The problem at this site is to cover a patch of aromatic and aliphatic side chains while accommodating the charged groups and exposed backbone around it. The target is a cupin type-2 domain-containing protein from Actinomycetota, and the binder is an antibody Fv. All structures and effects on binding described here are computed, and none is measured at the bench.

Target sequence: MTDSGPWTVRNLREIDDAAAGHGFGEIQEARFASKELEATRTGLSLQRIKPDRSSAFAHRHREAEEIYVVLSGSGHAHLDGETIELRPLDALRVAPAVVRSFAAGPDGLELLALGAAHPGDAELIPPAG

Starting Fv: VH: EVQLVESGGGLVQPGGSLRLSCAASGFTVSDYYIHWVRQAPGKGLEWVASILPEDDRISYADSVKGRFTISADTSKNTAYLQMNSLRAEDTAVYYCARRPADDDLFSDLIVRLDYWGQGTLVTVSS VL: DIQMTQSPSSLSASVGDRVTITCRASQSIINFLAWYQQKPGKAPKLLIYSASILQSGVPSRFSGSRSGTDFTLTISSLQPEDFATYYCQQSVSGITFGQGTKVEIK

Here is the predicted structure of the unmutated complex.
């Protein structure tokens, strides 16, 4: 990282939506902040599951523990076969190996996702055949 | 300016060994998945192995497990494929190719091999 | 393993033709599919990833689409430089290529 100083400020809603960029825009939004913040040790994203939709896929991590904080809306997390109801300001810690996906209620589900930065850490869970 | 250059191919007898090199320039190899993909003469593409050197994350195709070893030397900006117990069906042009790795979920999960080397021919023949 | 079946195996077409190549996955791969072009004696070149997103520098006459487990590469108006073999590739479970489709001059 070229060091631009000891701090960086960015508005997360002004970061490009990676979900739309990768063809998932009708289902969800995802704004990944590491490059915009010049962060090297901490991952942060603003994510949204659109009303009445579910994550396009489930995934897990090899190394990173992640924390999710519900900012608005309602829905559920699906964690290794368990369904957990989510409401604003719920904080959810997910161990790396836990398979996770989210489903939104009628108003959508908006989350922050935080964890240690570890490129290449995510593993896709293949859909059931 | 991104380049990948394979070397180390040649003629080898069944049961023999070869080590292929994939020298990278224009990028830092530790930041990227490096893949080996092979193509038998007149045939299609077959994925062989991949490595993310930063995390030493390695995967192999079933057809080569136990016989091939992928590795990287980040000080030389080079990936390697050690091929042991070679068989006639391993005869192919071997390409190395780059896949981006990022800490954002979608870029991490999307496989795209954005740069490829020219290939090096391995012939396994008695 | 997920098998990728391309059709047709080959086709003949004239400059200016609309060409369609299909690739069927043996199970769901969502949109984790890429298309590559390979000319004789050359390495493959990435055309499309995520089923429909053009790689930078690829002409807009190339497009990709998905319907369930069926994926389509379309060349809207074939050019002389497009005569090549095309491969699809999935990355949901391991990495598997289709067998290829050769596009030849009629």
């Amino acid at each position: 990282m070229t060091d631009s100083g000891p701090w960086t400020v960015r508005n997360l809603r002004e970061i490009d939506d990676a979900a739309a960029g990768h063809g998932f825009g009708e289902i969800q939004e995802a704004r990944f902040a590491s490059k915009e913040l010049e962060a090297t040790r901490t991952g942060l994203s603003l994510q949204r599951i659109k009303p009445d939709r579910s994550s396009a896929f489930a995934h897990r991590h090899r190394e990173a523990e992640e924390i999710y904080v519900v900012l608005s809306g309602s829905g559920h997390a699906h964690l290794d076969g368990e369904t957990i109801e989510l409401r604003p300001l719920d904080a959810l810690r997910v161990a790396p190996a836990v398979v996770r996906s989210f489903a939104a209620g009628p108003d959508g589900l908006e989350l922050l996702a935080l964890g240690a930065a570890h490129p290449g850490d995510a593993e896709l869970i293949p859909p059931a055949g | 300016e991104v380049q990948l250059v394979e070397s180390g191919g040649g003629l080898v007898q069944p049961g023999g060994s070869l080590r292929l090199s994939c020298a990278a320039s224009g990028f830092t190899v530790s930041d990227y998945y490096i893949h080996w993909v092979r193509q038998a003469p007149g045939k299609g593409l077959e994925w062989v192995a991949s490595i993310l050197p930063e995390d030493d994350r390695i995967s192999y195709a079933d057809s080569v497990k136990g016989r091939f070893t992928i590795s990287a030397d980040t000080s030389k900006n080079t990936a390697y494929l050690q091929m042991n117990s070679l068989r006639a069906e391993d005869t192919a042009v071997y390409y190395c190719a780059r896949r981006p790795a990022d800490d954002d979920l979608f870029s991490d999960l999307i496989v795209r091999l954005d740069y490829w080397g020219q290939g090096t021919l391995v012939t396994v023949s008695s | 393993d997920i098998q990728m079946t391309q059709s047709p195996s080959s086709l003949s077409a004239s400059v200016g033709d609309r060409v369609t190549i299909t690739c069927r996955a043996s199970q769901s791969i969502i949109n984790f599919l890429a298309w590559y072009q390979q000319k004789p004696g050359k390495a493959p070149k990435l055309l499309i990833y995520s089923a429909s997103i053009l790689q930078s520098g690829v002409p807009s006459r190339f497009s990709g689409s998905r319907s369930g487990t069926d994926f389509t590469l379309t060349i809207s108006s074939l050019q002389p430089e497009d005569f090549a073999t095309y491969y699809c590739q999935q990355s949901v479970s391991g990495i598997t290529f289709g067998q290829g489709t050769k596009v030849e001059i009629k």

Numbering runs sequentially along each chain. Antibody residues always carry VH or VL, and unprefixed residues belong to the target. Each mutant is built on, and compared with, the best design so far, called the parent.

The first mutant combines VH F106Y and VH L109D in CDR-H3. VH F106 sits among A18, A19, H22, F24, A30, F32 and F57, while VH L109 lies against F57 and A122 to L124. The pair is predicted to be strongly deleterious. The tyrosine hydrogen-bonds to Q28 but loses the alanines and F24, and the aspartate keeps only L124, bonding to its backbone. The new polar bonds probably cannot repay the lost nonpolar packing.

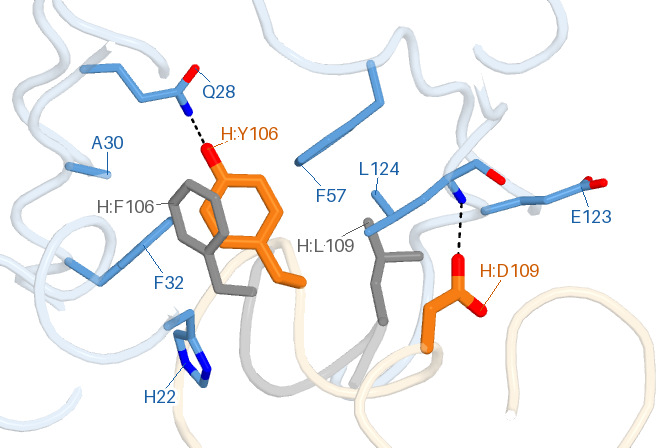
VH F106Y and VH L109D near H22, Q28, F32, F57 and L124, with old side chains gray, new ones orange and target residues blue. These views use one predicted model apiece and draw its polar contacts as dashes; the text counts only contacts that most of the models share.

VH D56G changes a CDR-H2 residue with no steady contact, and VH D102S replaces a CDR-H3 aspartate salt-bridged to K35. Predicted affinity is higher, and this becomes the parent. VH S102 forms a backbone-to-backbone hydrogen bond with G120, and VH F106 adds Q28. The loop may settle better without the salt bridge, though the glycine could also contribute.

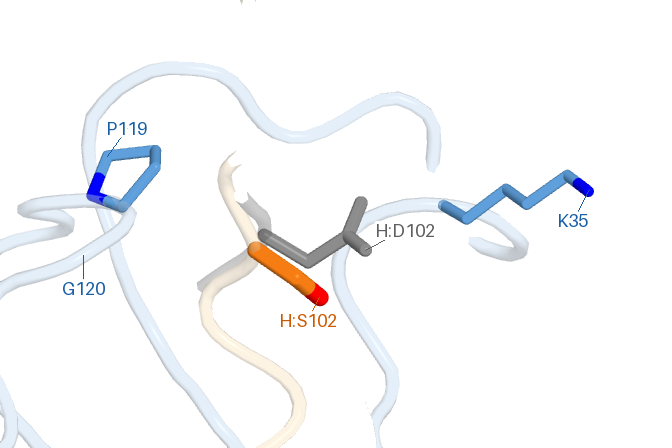
VH D102S with K35, P119 and G120.

Next come VL F32L, at a CDR-L1 ring resting on F57 and L124, and VL I53T, at a CDR-L2 contact with H22. The mutant underperforms in silico. The leucine trades both partners for F24, and the threonine only grazes G21 to G23. Either loss of nonpolar cover could be responsible.

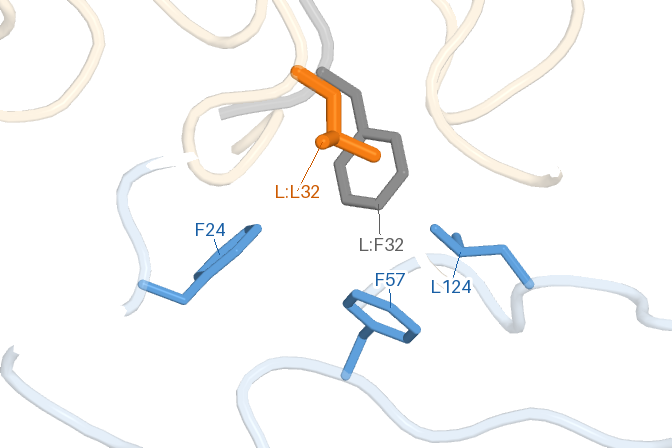
VL F32L with F24, F57 and L124.

VH R57I removes a CDR-H2 arginine that bonds to the G120 backbone but lies against the like-charged R62; VH R99Q alters a residue without steady contact. Together they are predicted to be neutral, so the parent stays. The isoleucine packs against R62 and G120. Relief of repulsion may offset the hydrogen bonds to G120 lost here and at VH Y33.

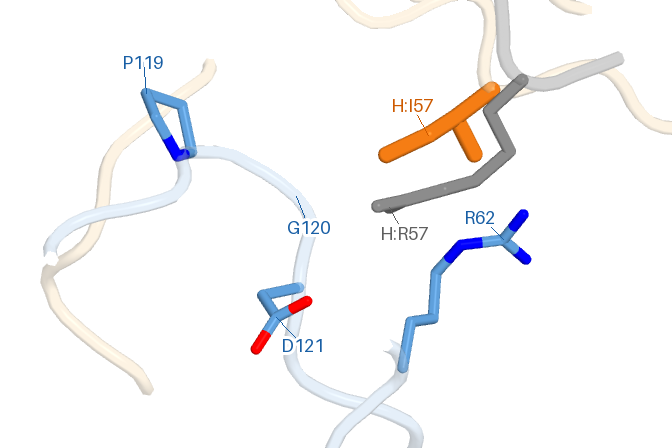
VH R57I with R62, P119, G120 and D121.

VH S102N alters the residue bonded to G120, and VL V92I enlarges a CDR-L3 contact with L124 and P126. This is expected to be a weaker binder. Although the isoleucine adds P127, the asparagine loses the backbone bond and may fit this part of the loop poorly.

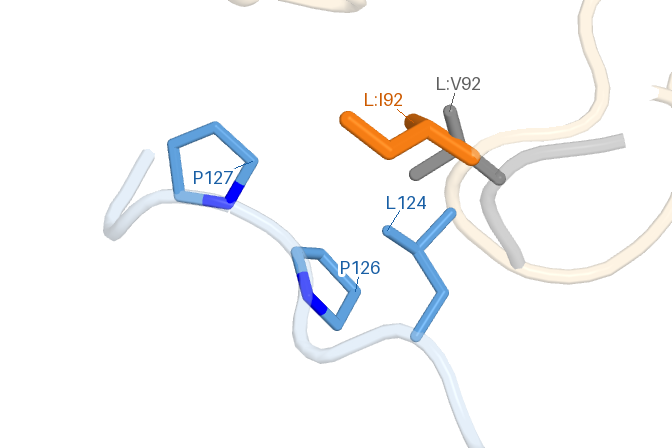
VL V92I with L124, P126 and P127.

VH R57W puts a ring in place of the arginine beside R62 and G120, and VL I30F does likewise for an isoleucine touching F24, F57 and P127. Predicted affinity falls. The phenylalanine adds L124, while the tryptophan keeps R62 without the G120 bond. Smaller residues need not keep that bond, as VH R57I suggests, so bulk at either site is a plausible cost.

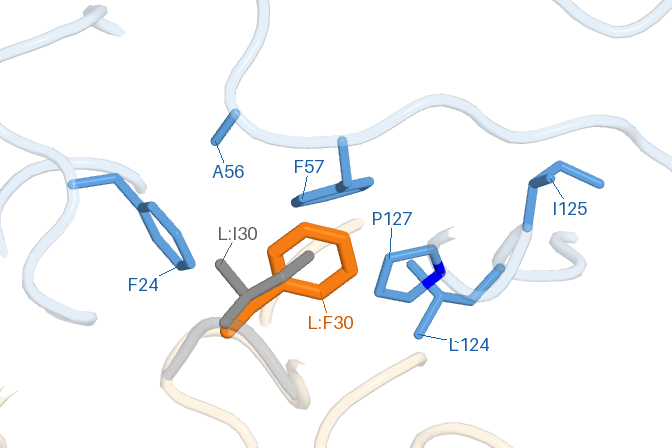
VL I30F with F24, F57, L124 and P127.

VH R57H, VH L109Y and VL F32L change the neighbor of R62 and two residues that share F57 and L124. The combination is predicted to be severely damaging. The histidine retains only R62, the tyrosine adds H59, and the leucine scarcely reaches L124. Reshaping both sides of this shared patch may spoil its fit.

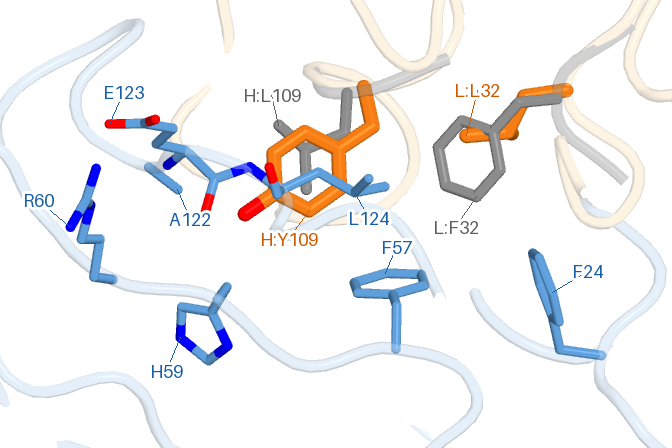
VH L109Y and VL F32L with F24, F57, H59 and A122 to L124.

VH D104N neutralizes a residue lying on F32, while VH I110L and VL I53N replace two isoleucines touching H22. The parent outperforms this mutant in silico. VH N104 keeps F32 and VL N53 bonds to the G21 backbone, but VH L110 hardly meets H22. Thinner packing on that histidine, or the missing charge, may explain the result.

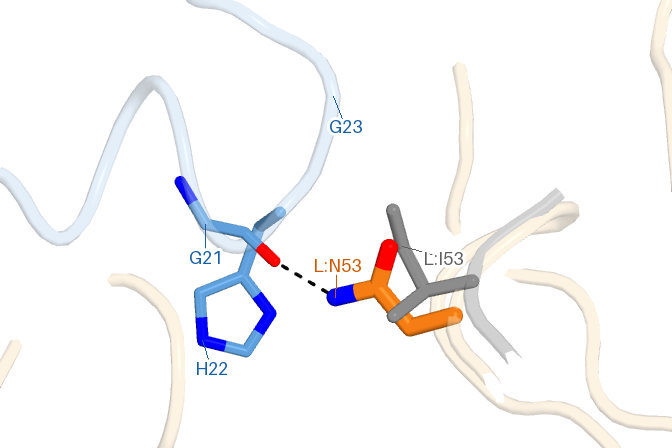
VL I53N with G21, H22 and G23.

VH D104F and VL I53R revisit the contacts with F32 and H22, respectively. The effect is predicted to be deleterious. The new ring gains no partner beyond F32, and the arginine merely skims A20 to G23. Every mutant altering VH D104 also alters VL I53, so their costs cannot be separated.

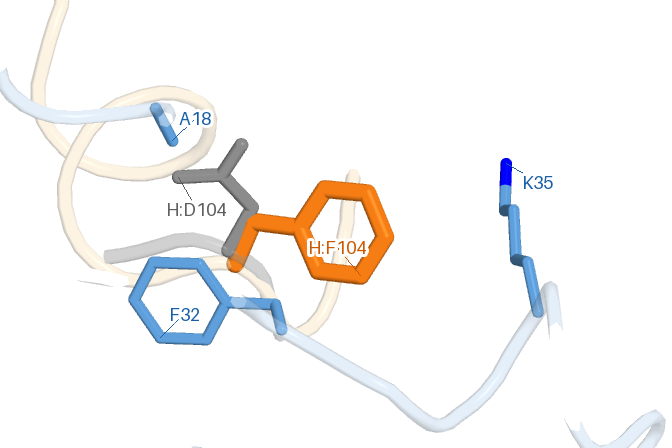
VH D104F with A18, F32 and K35.

VH L52F enlarges a residue grazing P119 and G120, VH R57A shortens the arginine by R62, and VH L105F changes a leucine on F32, F57 and H59. All three together are predicted to be tolerated, without displacing the parent. VH F52 packs on P119 and G120, VH A57 still meets R62, and VH F105 adds Q47. Contacts lost elsewhere, at H22 and P119, may cancel these gains.

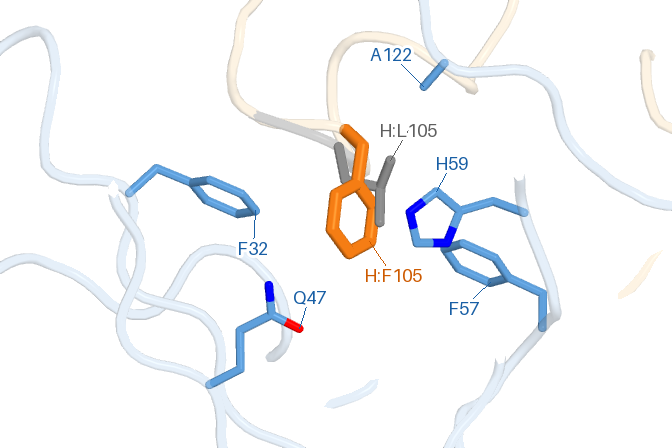
VH L105F with F32, Q47, F57, H59 and A122.

VH F106V and VL F32I remove two rings, the first seated in the pocket running from A18 to F57, the second on F57 and L124. A weaker binder is expected. The valine reaches only H22, F24 and F32, the isoleucine makes only glancing contacts, and hydrogen bonds to G120 disappear. These branched side chains seem too short to replace the rings.

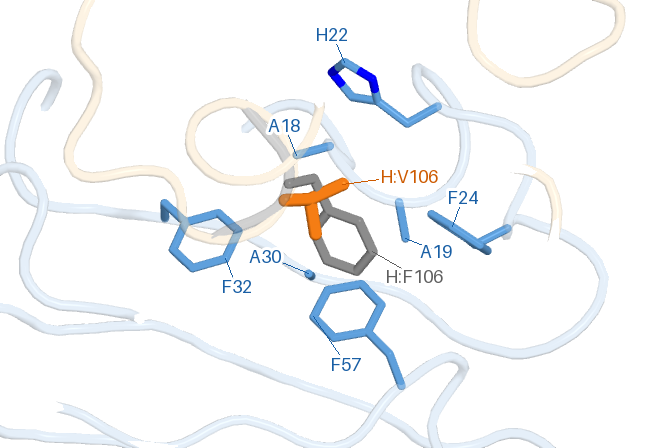
VH F106V with A18, A19, H22, F24, A30, F32 and F57.

VH R57P and VH S102G replace two residues that hydrogen-bond to the G120 backbone. Predicted affinity is essentially unchanged, and the parent is kept. The proline only brushes R62 and G120, and the glycine has no steady contact. Neither bond appears essential, which suggests that the earlier benefit involving VH D102S has some other source.

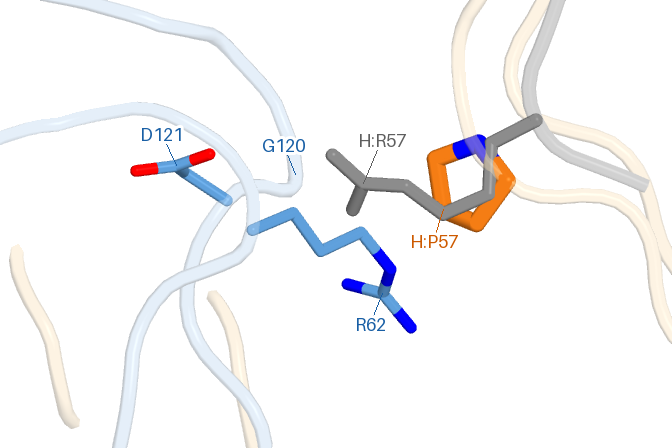
VH R57P with R62, G120 and D121.

VH D55N changes a residue without steady contact, VH L105I reshapes the leucine on F32, F57 and H59, and VH S107A alters a marginal neighbor of H22. The set is predicted to be advantageous and is carried forward as the parent. VH I105 exchanges F32 for A122, VH N55 approaches R62, P119 and G120, and VH A107 stays peripheral. A better aliphatic fit or less negative charge near D121 could help, but no mutation is tested alone.

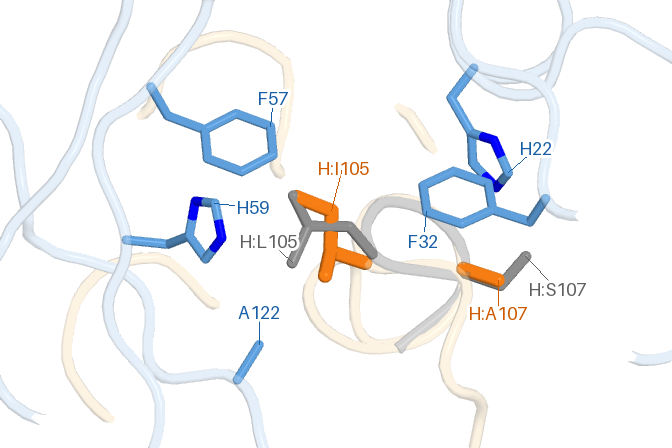
VH L105I and VH S107A with H22, F32, F57, H59 and A122.

VH N55S shortens that asparagine near P119, VH D103I removes a hydrogen bond to S34, and VH L109Y replaces the leucine on F57 and A122 to L124. Predicted affinity is much lower. The serine loses contact, yet the isoleucine packs on A117 to P119, and the tyrosine adds H59 and bonds to the E123 and L124 backbone. These richer contacts do not explain the drop, although replacement of VH L109 recurs in every large loss so far.

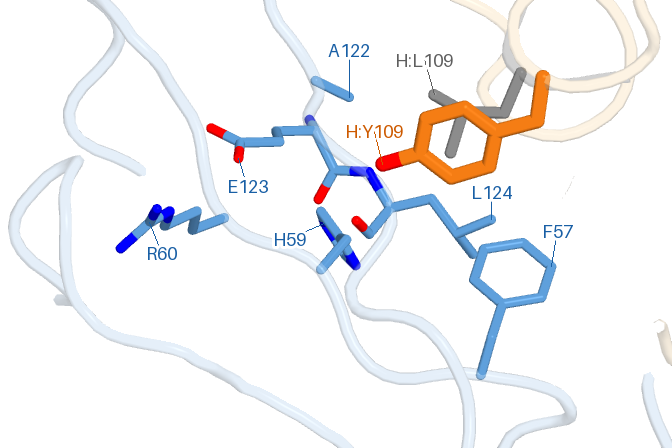
VH L109Y with F57, H59, R60 and A122 to L124.

VH S102A changes the residue bonded to G120, VH D108A trims a light contact with G120 to A122, and VL Y49A removes a framework ring skimming H22. The result underperforms in silico. None of the alanines holds a steady contact, and VH R57 loses a bond to the A122 backbone. Since glycine is tolerated at VH 102 without the G120 bond, the other residues may matter by supporting the loop.

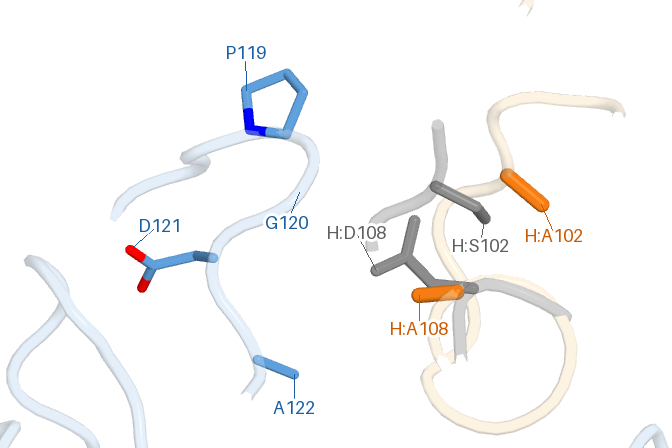
VH S102A and VH D108A with P119 to A122.

VH I110H changes a contact with H22, and VL N31L one with F24. This pair is predicted to be neutral and is not retained. The histidine keeps H22, while the leucine keeps F24 and adds G23. Both positions appear to accept different chemistry when packing is preserved.

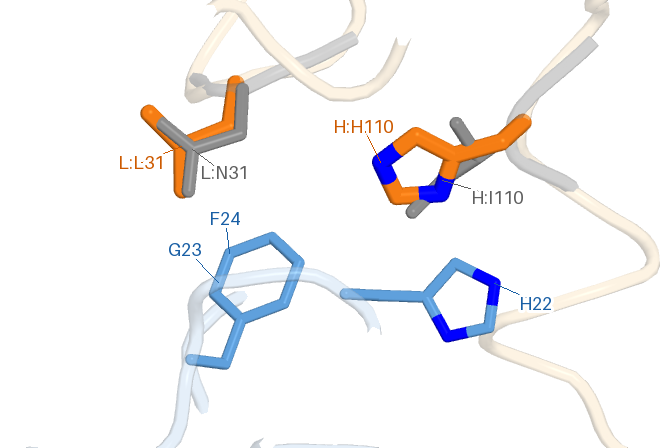
VL N31L and VH I110H with H22, G23 and F24.

VH L52I, VH A107Q and VL S93K alter residues that only graze P119 and G120, H22, and P126, respectively. Predicted affinity stays about level, leaving the parent in place. All three replacements remain at the margin, where they probably bury too little surface to matter.

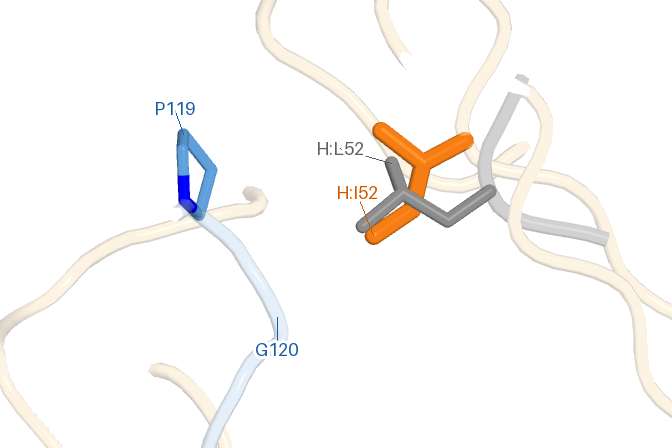
VH L52I with P119 and G120.

The best design carries VH D55N, VH D56G, VH D102S, VH L105I and VH S107A. It is expected to be a much stronger binder than the starting Fv, and its interface is modelled with confidence.

Final Fv: VH: EVQLVESGGGLVQPGGSLRLSCAASGFTVSDYYIHWVRQAPGKGLEWVASILPENGRISYADSVKGRFTISADTSKNTAYLQMNSLRAEDTAVYYCARRPASDDIFADLIVRLDYWGQGTLVTVSS VL: DIQMTQSPSSLSASVGDRVTITCRASQSIINFLAWYQQKPGKAPKLLIYSASILQSGVPSRFSGSRSGTDFTLTISSLQPEDFATYYCQQSVSGITFGQGTKVEIK

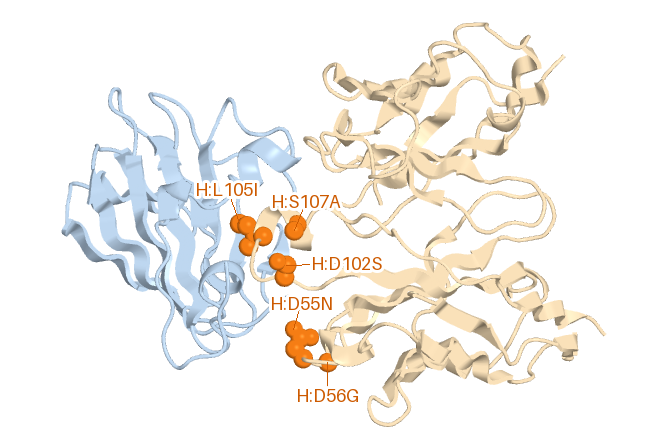
The final complex, with the target pale blue, the binder pale orange and side chains that differ from the start as orange spheres.

The predictions favor a closely fitted nonpolar core centered on F57, with the caution that every mutation is assessed alongside others. This core takes phenylalanine at VH 106 for the pocket lined by A18, A19, H22, F24, A30 and F32, leucine at VH 109 against F57 and A122 to L124, and phenylalanine at VL 32 over F57 and L124. Isoleucine suits VH 105, beside H59 and A122. Around the core, the favored residues are compact aliphatics at VL 30, VL 53 and VL 92, serine or glycine at VH 102, and the original aspartates at VH 103, VH 104 and VH 108.

VH 52, VH 107, VL 31 and VL 93 look permissive, as does VH 57 for non-aromatic replacements. The changes to avoid are charge or extra bulk at VH 109, a hydroxyl or a shorter side chain at VH 106, and loss of the VL 32 ring. In these models, added contacts and hydrogen bonds do not make up for disturbing that core.